User: A phenylalanine stands out as the only aromatic residue in this largely helical site on a plasmid stabilization protein from unclassified Acidobacteriota. The binder is a nanobody, numbered sequentially along its chain.

Target, possibly a single domain: MNVSEPASLELTEAVRWYEERRPGWGSRLFDSVTDALTLIEAYSEIGSVRQGPFSARQFRVRGFPYVIVYRVRSDDIYVVAVAHTSRRPGYWSHRD

Starting nanobody: EVQLVESGGGLVQAGGSLRLSCVASGITISKHMLAWYRQPPGNERDWVATIFLTGTDYADSVKGRFTVSRDNAKNTLYLQMNSLEPEDTATYYCWDYKTRIWGQGTLVTVSS

Folding the sequences together gives this model.
């Protein structure tokens, strides 16, 4: 599994944002995201398929308004984004 | 027991460089989101930098001068501080977002 730099940055910003607002909530978000990544690694087709030019799967982060956007490649799983659900759909489509 | 132990602080002249270390025990740092914070004398603790996997992020005031990195084999987080300014004078702490544990801090003093 390979997590892109933009996805890592989105996660670090989100965790810090939640922790600053309510102590312990950054840790909860981090745990929920890492749980999602573990499931995706074990069951790569668990996420919903998006059709069209974006060619990616999405998997919801439990308890938080985030989705993991990822692609299943021939040799690995590539995490494209840790996307807040309020962001424009497909804003990550140019990431590779 | 989880512990974070900072070291490498000291007195340095403006324009100089220091490298801080944070040795972790009780956790595997490659699986954690870690950060550096600093507390200037008489002020609140400020965020400096965060690292998780390949992602690094920096406060605007240190971007381009400070670099966060880690050595997974030594279970150690680093902060390379270049072009130090008197305003960088602070006690520097490492922080783990997962366990919510602070280190004890290491003092950096930058003289003009």

How do they fit together?

Model: The structures and all changes in binding are computational predictions, with no measurement behind them. That phenylalanine, the target's Phe30, forms a nonpolar patch with Leu11 and Val15, bordered by charged residues such as Glu13, Arg16, Glu19 and Asp31. The nanobody meets the site mainly through its CDR loops. Each candidate is compared with the template, the best design so far.

User: What does F52Y do in CDR2?

Model: It is predicted to impair binding severely. The binder's Phe52 rests against the target's Leu11 and Phe30, whereas tyrosine yields no reliable model of the complex. Its hydroxyl may be hard to accommodate on this nonpolar patch.

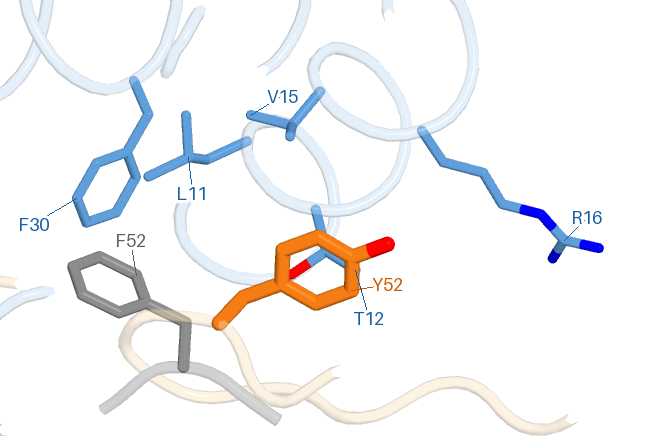
F52Y near the target's Leu11 and Phe30, with the old side chain gray, the new one orange and target residues blue. The close-ups each come from a single predicted structure, whose polar contacts are dashed; some don't hold up in repeat predictions, and the text doesn't count them.

User: And Y97F, in CDR3?

Model: Predicted affinity falls sharply. The binder's Tyr97 lies along the target's Val15, Arg16 and Glu19, and phenylalanine gives no dependable pose. The hydroxyl may suit those charged neighbors, although it shows no hydrogen bond to the target.

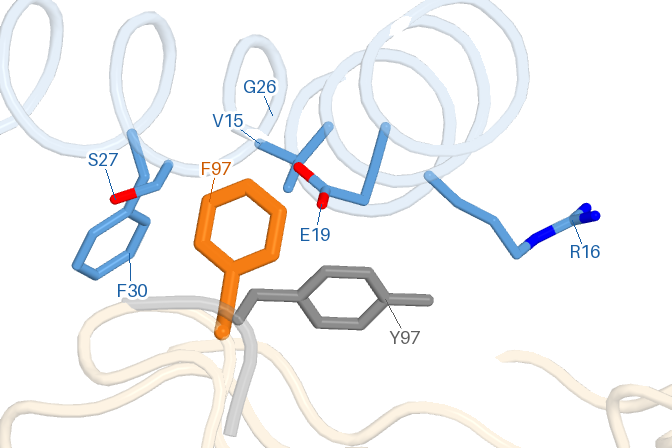
Y97F overlaid on the template's pose, near the target's Val15, Arg16 and Glu19.

User: What about R100I, further along CDR3?

Model: The calculation strongly disfavors it. The binder's Arg100 forms a salt bridge with the target's Glu19 and touches Pro23, Gly24 and Ser27. Isoleucine cannot supply that charge pairing, but the candidate's pose is too uncertain to establish the cause.

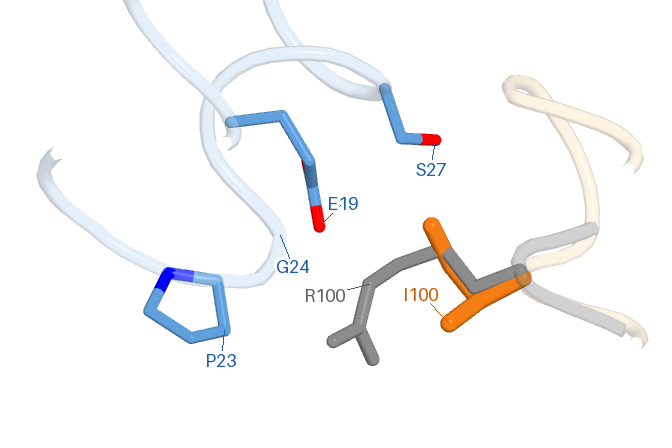
R100I overlaid on the template's pose, near the target's Glu19, Pro23, Gly24 and Ser27.

User: How does L53I in CDR2 fare?

Model: The predicted effect is strongly negative. The binder's Leu53 contacts the target's Val3, while the isoleucine candidate has no trustworthy placement. Branching nearer the backbone might disturb the loop, though the contacts do not explain so large a loss.

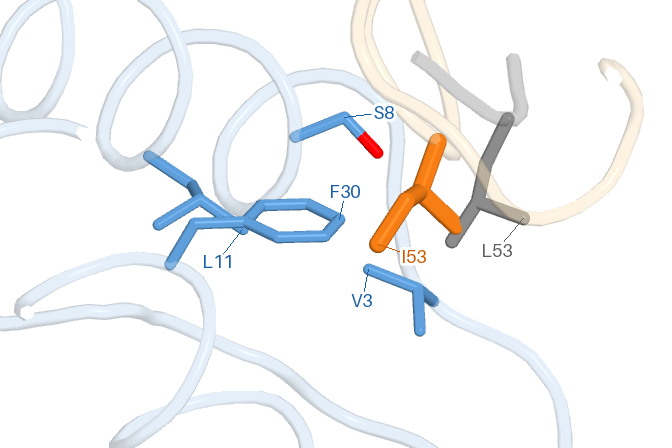
L53I overlaid on the template's pose, near the target's Val3, Leu11 and Phe30.

User: What happens with H32S in CDR1?

Model: It is predicted to improve binding. The binder's His32 only grazes the target's Phe30, and serine makes no persistent target contact, so the contacts leave the gain unexplained. This candidate becomes the template.

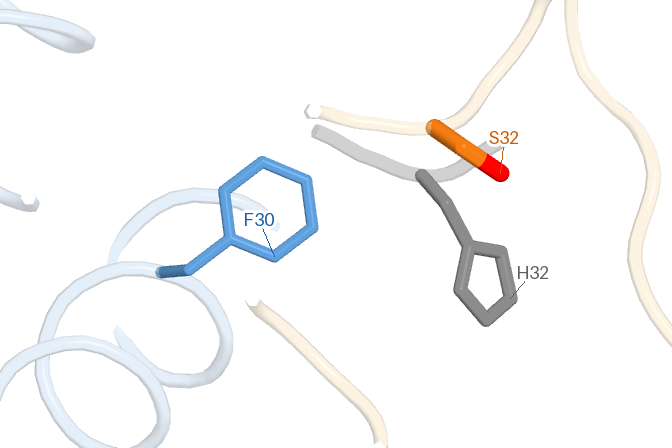
H32S beside the target's Phe30.

User: What does F52Y do on this template?

Model: Predicted affinity drops steeply again. The binder's Phe52 now touches the target's Ser8 and Thr12 as well as Leu11 and Phe30, and tyrosine still gives no credible pose. These close surroundings may leave little room for a hydroxyl.

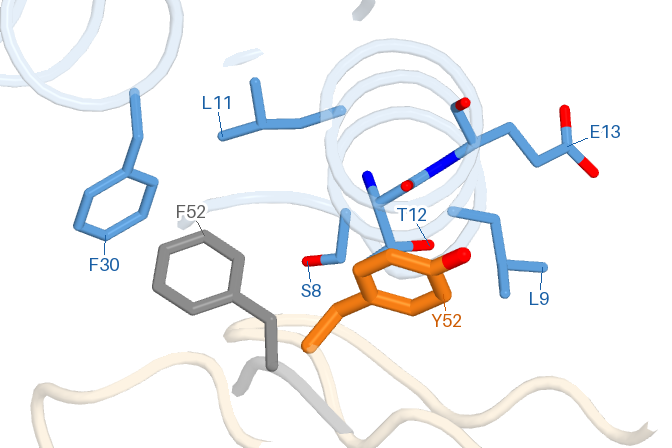
F52Y overlaid on the template's pose, near the target's Ser8, Leu11, Thr12 and Phe30.

User: And G55A, in CDR2?

Model: The calculation favors it. The binder's Gly55 merely brushes the target's Glu5, Ser8 and Leu9, whereas alanine settles against Ser8 and Leu9. Its methyl group probably fills a small gap along the helix. G55A joins H32S in the template.

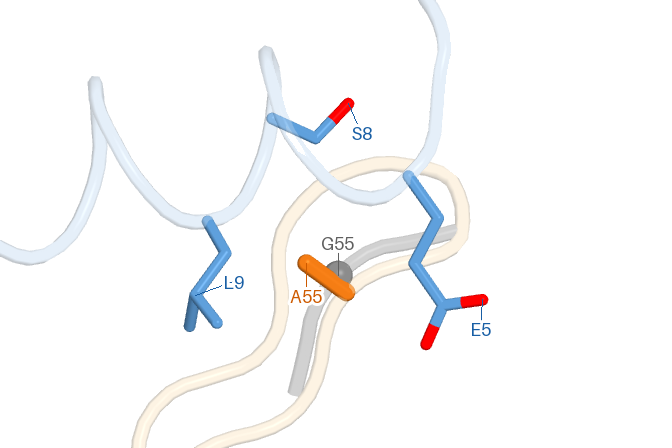
G55A beside the target's Glu5, Ser8 and Leu9.

User: How does R100I fare with those in place?

Model: Predicted affinity falls. Isoleucine keeps the contact with the target's Ser27 but gives up arginine's salt bridge to Glu19 and its contacts with Pro23 and Gly24. A shorter, uncharged side chain apparently cannot span them in this template.

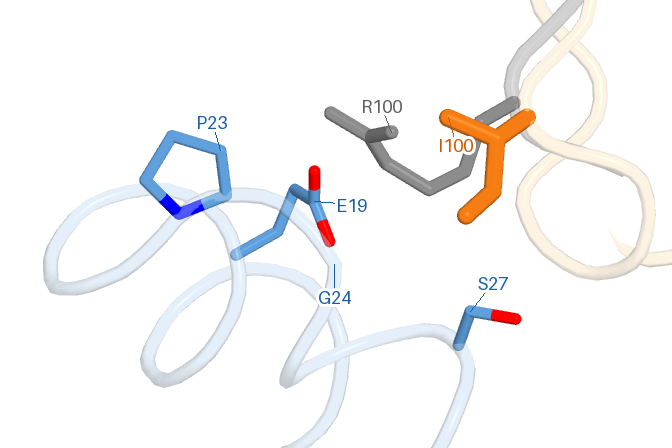
R100I near the target's Glu19, Pro23, Gly24 and Ser27.

User: What about A55S?

Model: The predicted effect is negative. Serine retains alanine's contacts with the target's Ser8 and Leu9 and adds a hydrogen bond to Ser8, but the binder's Thr54 loses touch with Glu5. The new bond may not repay the cost of taking a hydroxyl out of water beside a leucine.

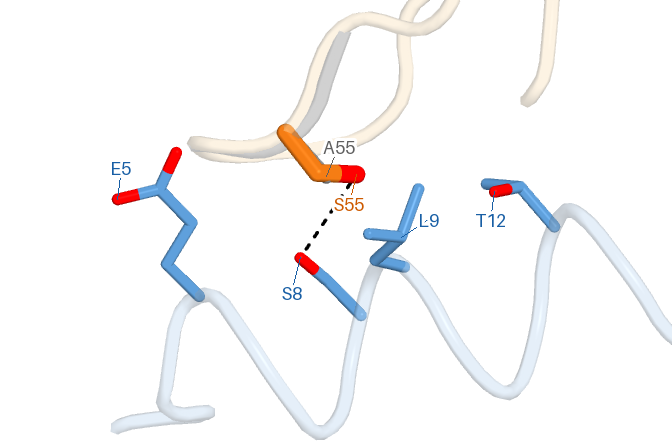
A55S near the target's Glu5, Ser8, Leu9 and Thr12.

User: What does F52I do?

Model: It is predicted to impair binding greatly. Isoleucine still reaches the target's Leu11, Thr12 and Phe30, but not Ser8. The binder's Met33 also comes away from Leu11 and Thr12, and its Thr54 from Glu5, suggesting that the flat ring helps seat its neighbors.

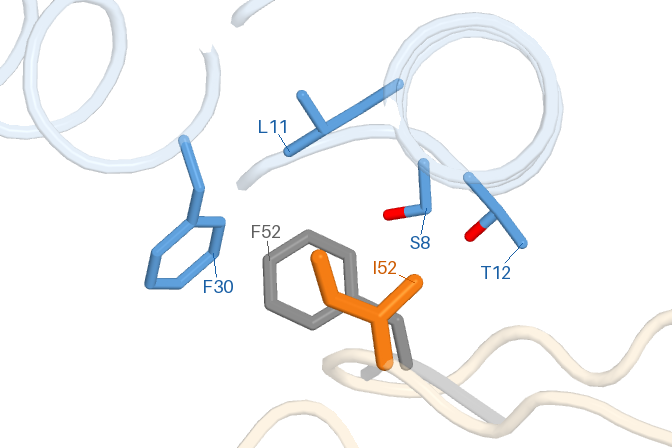
F52I among the target's Ser8, Leu11, Thr12 and Phe30.

User: And T50Y, in CDR2?

Model: It is heavily disfavored by the calculation. The binder's Thr50 sits against the target's Thr12, and with tyrosine no convincing complex emerges. The ring is probably too bulky for that space.

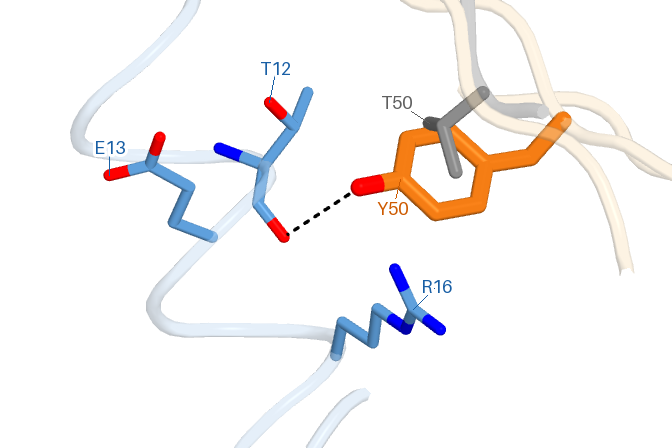
T50Y near the target's Thr12, Glu13 and Arg16.

User: What happens with D57I, also in CDR2?

Model: Predicted affinity rises. The binder's Asp57 touches the target's Leu9 but sits near the similarly charged Glu13. Isoleucine lies against Thr12, Glu13 and Arg16 instead, plausibly replacing repulsion with close packing.

The interface shifts too. The binder gains hydrogen bonds from Tyr37 to the target's Arg16, from Tyr97 to Ser27 through the backbone, and from Lys98 to Thr34. Meanwhile its Phe52 leaves Ser8 and Thr12, and Tyr97 leaves Arg16. D57I is carried into the template.

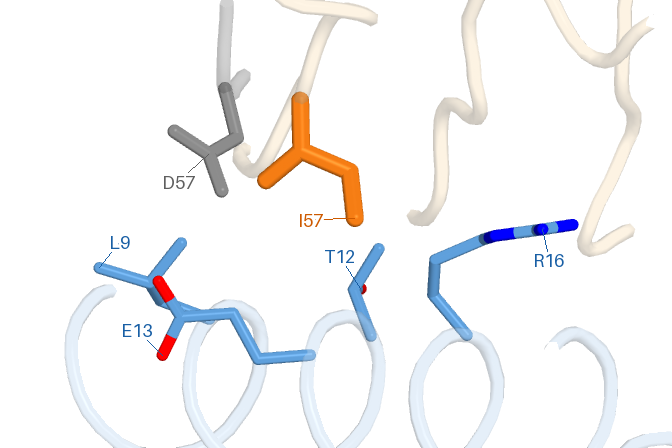
D57I near the target's Leu9, Thr12, Glu13 and Arg16.

User: How does R100E compare?

Model: The predicted effect is about neutral, so the template stays. Here the binder's Arg100 no longer pairs with the target's Glu19, and instead touches Ser27 near the positively charged Arg28. Glutamate keeps the Ser27 contact and removes the like-charge pairing without forming a salt bridge.

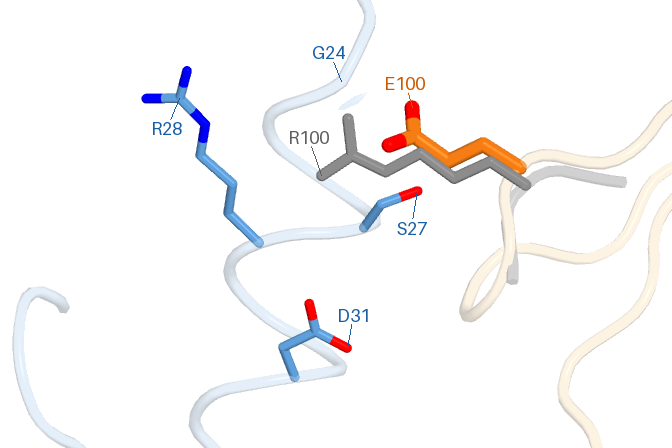
R100E near the target's Ser27, Arg28 and Asp31.

User: And R100N?

Model: Predicted affinity is essentially unchanged. Asparagine loses arginine's contact with the target's Ser27 and finds no lasting replacement, which suggests that this contact contributes little.

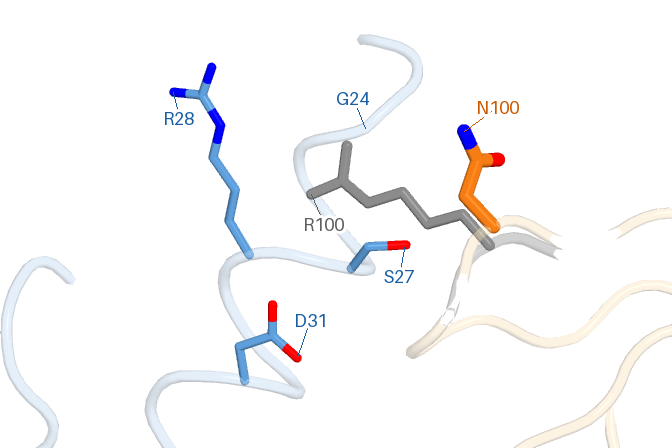
R100N near the target's Gly24, Ser27 and Arg28.

User: What about R100Q?

Model: The calculation shows no real preference. Glutamine touches the target's Ser27 as arginine does, without placing a positive charge near Arg28. Charge here seems to matter little in this template, which keeps Arg100.

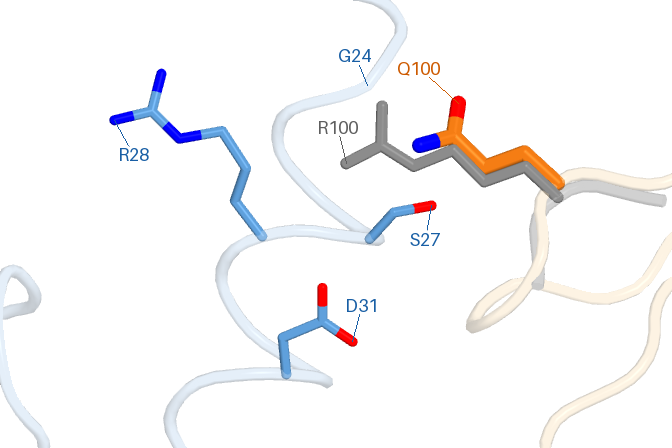
R100Q near the target's Gly24, Ser27 and Arg28.

User: What does F52L do?

Model: It is predicted to impair binding. Leucine keeps phenylalanine's contacts with the target's Leu11 and Phe30 and adds Thr12. However, the binder's Met33 loses Leu11, and its Lys98 loses Phe30 and the hydrogen bond to Thr34. A new hydrogen bond from the binder's Thr54 to Ser8 and a restored salt bridge from Arg100 to Glu19 apparently do not compensate.

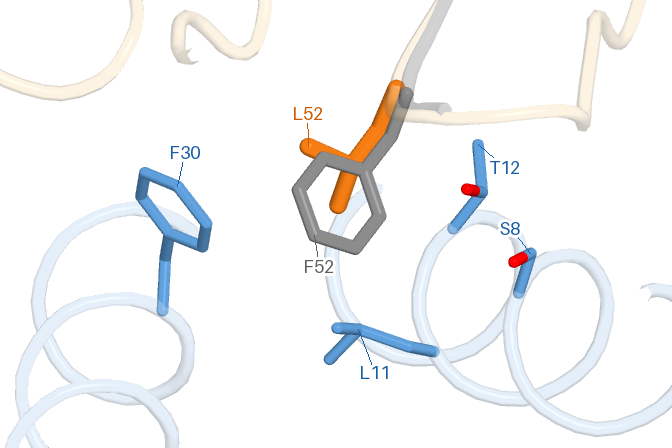
F52L among the target's Ser8, Leu11, Thr12 and Phe30.

User: And F52T?

Model: Predicted affinity falls a long way. Threonine hydrogen-bonds to the target's Thr12 and touches Val15, but abandons Leu11 and Phe30, which the binder's Leu53 now contacts. The binder's Met33 trades Leu11 for Ser27, Tyr97 loses its backbone hydrogen bond to Ser27, and Lys98 leaves Phe30. A small polar residue seems unable to hold the ring's place.

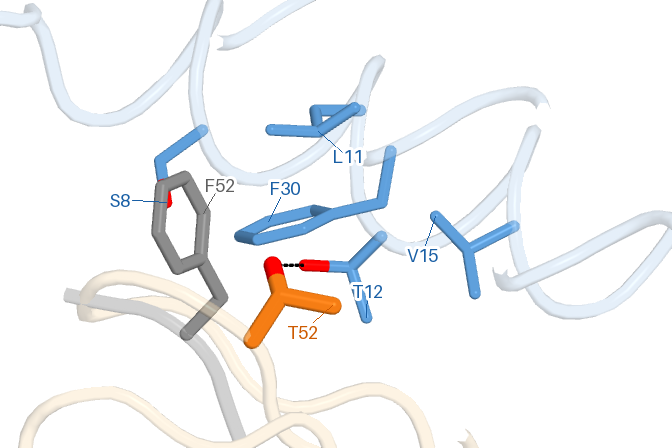
F52T near the target's Leu11, Thr12, Val15 and Phe30.

User: Which design is best overall?

Model: The template carrying H32S+G55A+D57I, with a confidently modelled interface and predicted binding far better than at the start.

Final nanobody: EVQLVESGGGLVQAGGSLRLSCVASGITISKSMLAWYRQPPGNERDWVATIFLTATIYADSVKGRFTVSRDNAKNTLYLQMNSLEPEDTATYYCWDYKTRIWGQGTLVTVSS

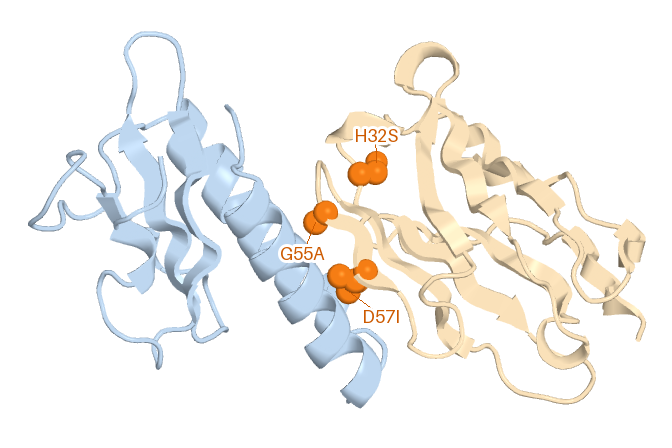
The final complex, with the target pale blue, the binder pale orange and side chains that differ from the start as orange spheres.

User: What does this target want from a binder?

Model: The predictions favor nonpolar cover for the target's Leu11 and Phe30, supplied by the binder's Met33 and Phe52. At position 52, phenylalanine is preferred to tyrosine, isoleucine, leucine and threonine alike. Along the target's first helix, they favor a compact Thr50 against Thr12, alanine at 55 against Ser8 and Leu9, and isoleucine at 57 beside Glu13. They also prefer Ser32 to histidine, Leu53 to isoleucine by the target's Val3, and Tyr97 to phenylalanine by Val15 and Glu19.

The binder's Lys98 pairs with the target's Asp31, and its Tyr37 and Trp47 meet Arg16, though these positions and Met33 are untested. Position 100 prefers arginine to isoleucine while it pairs with Glu19, but accepts glutamate, asparagine or glutamine in the final template. The predictions argue against bulk at 50, a negative charge at 57, and trading nonpolar packing at 52 or 55 for a hydrogen bond.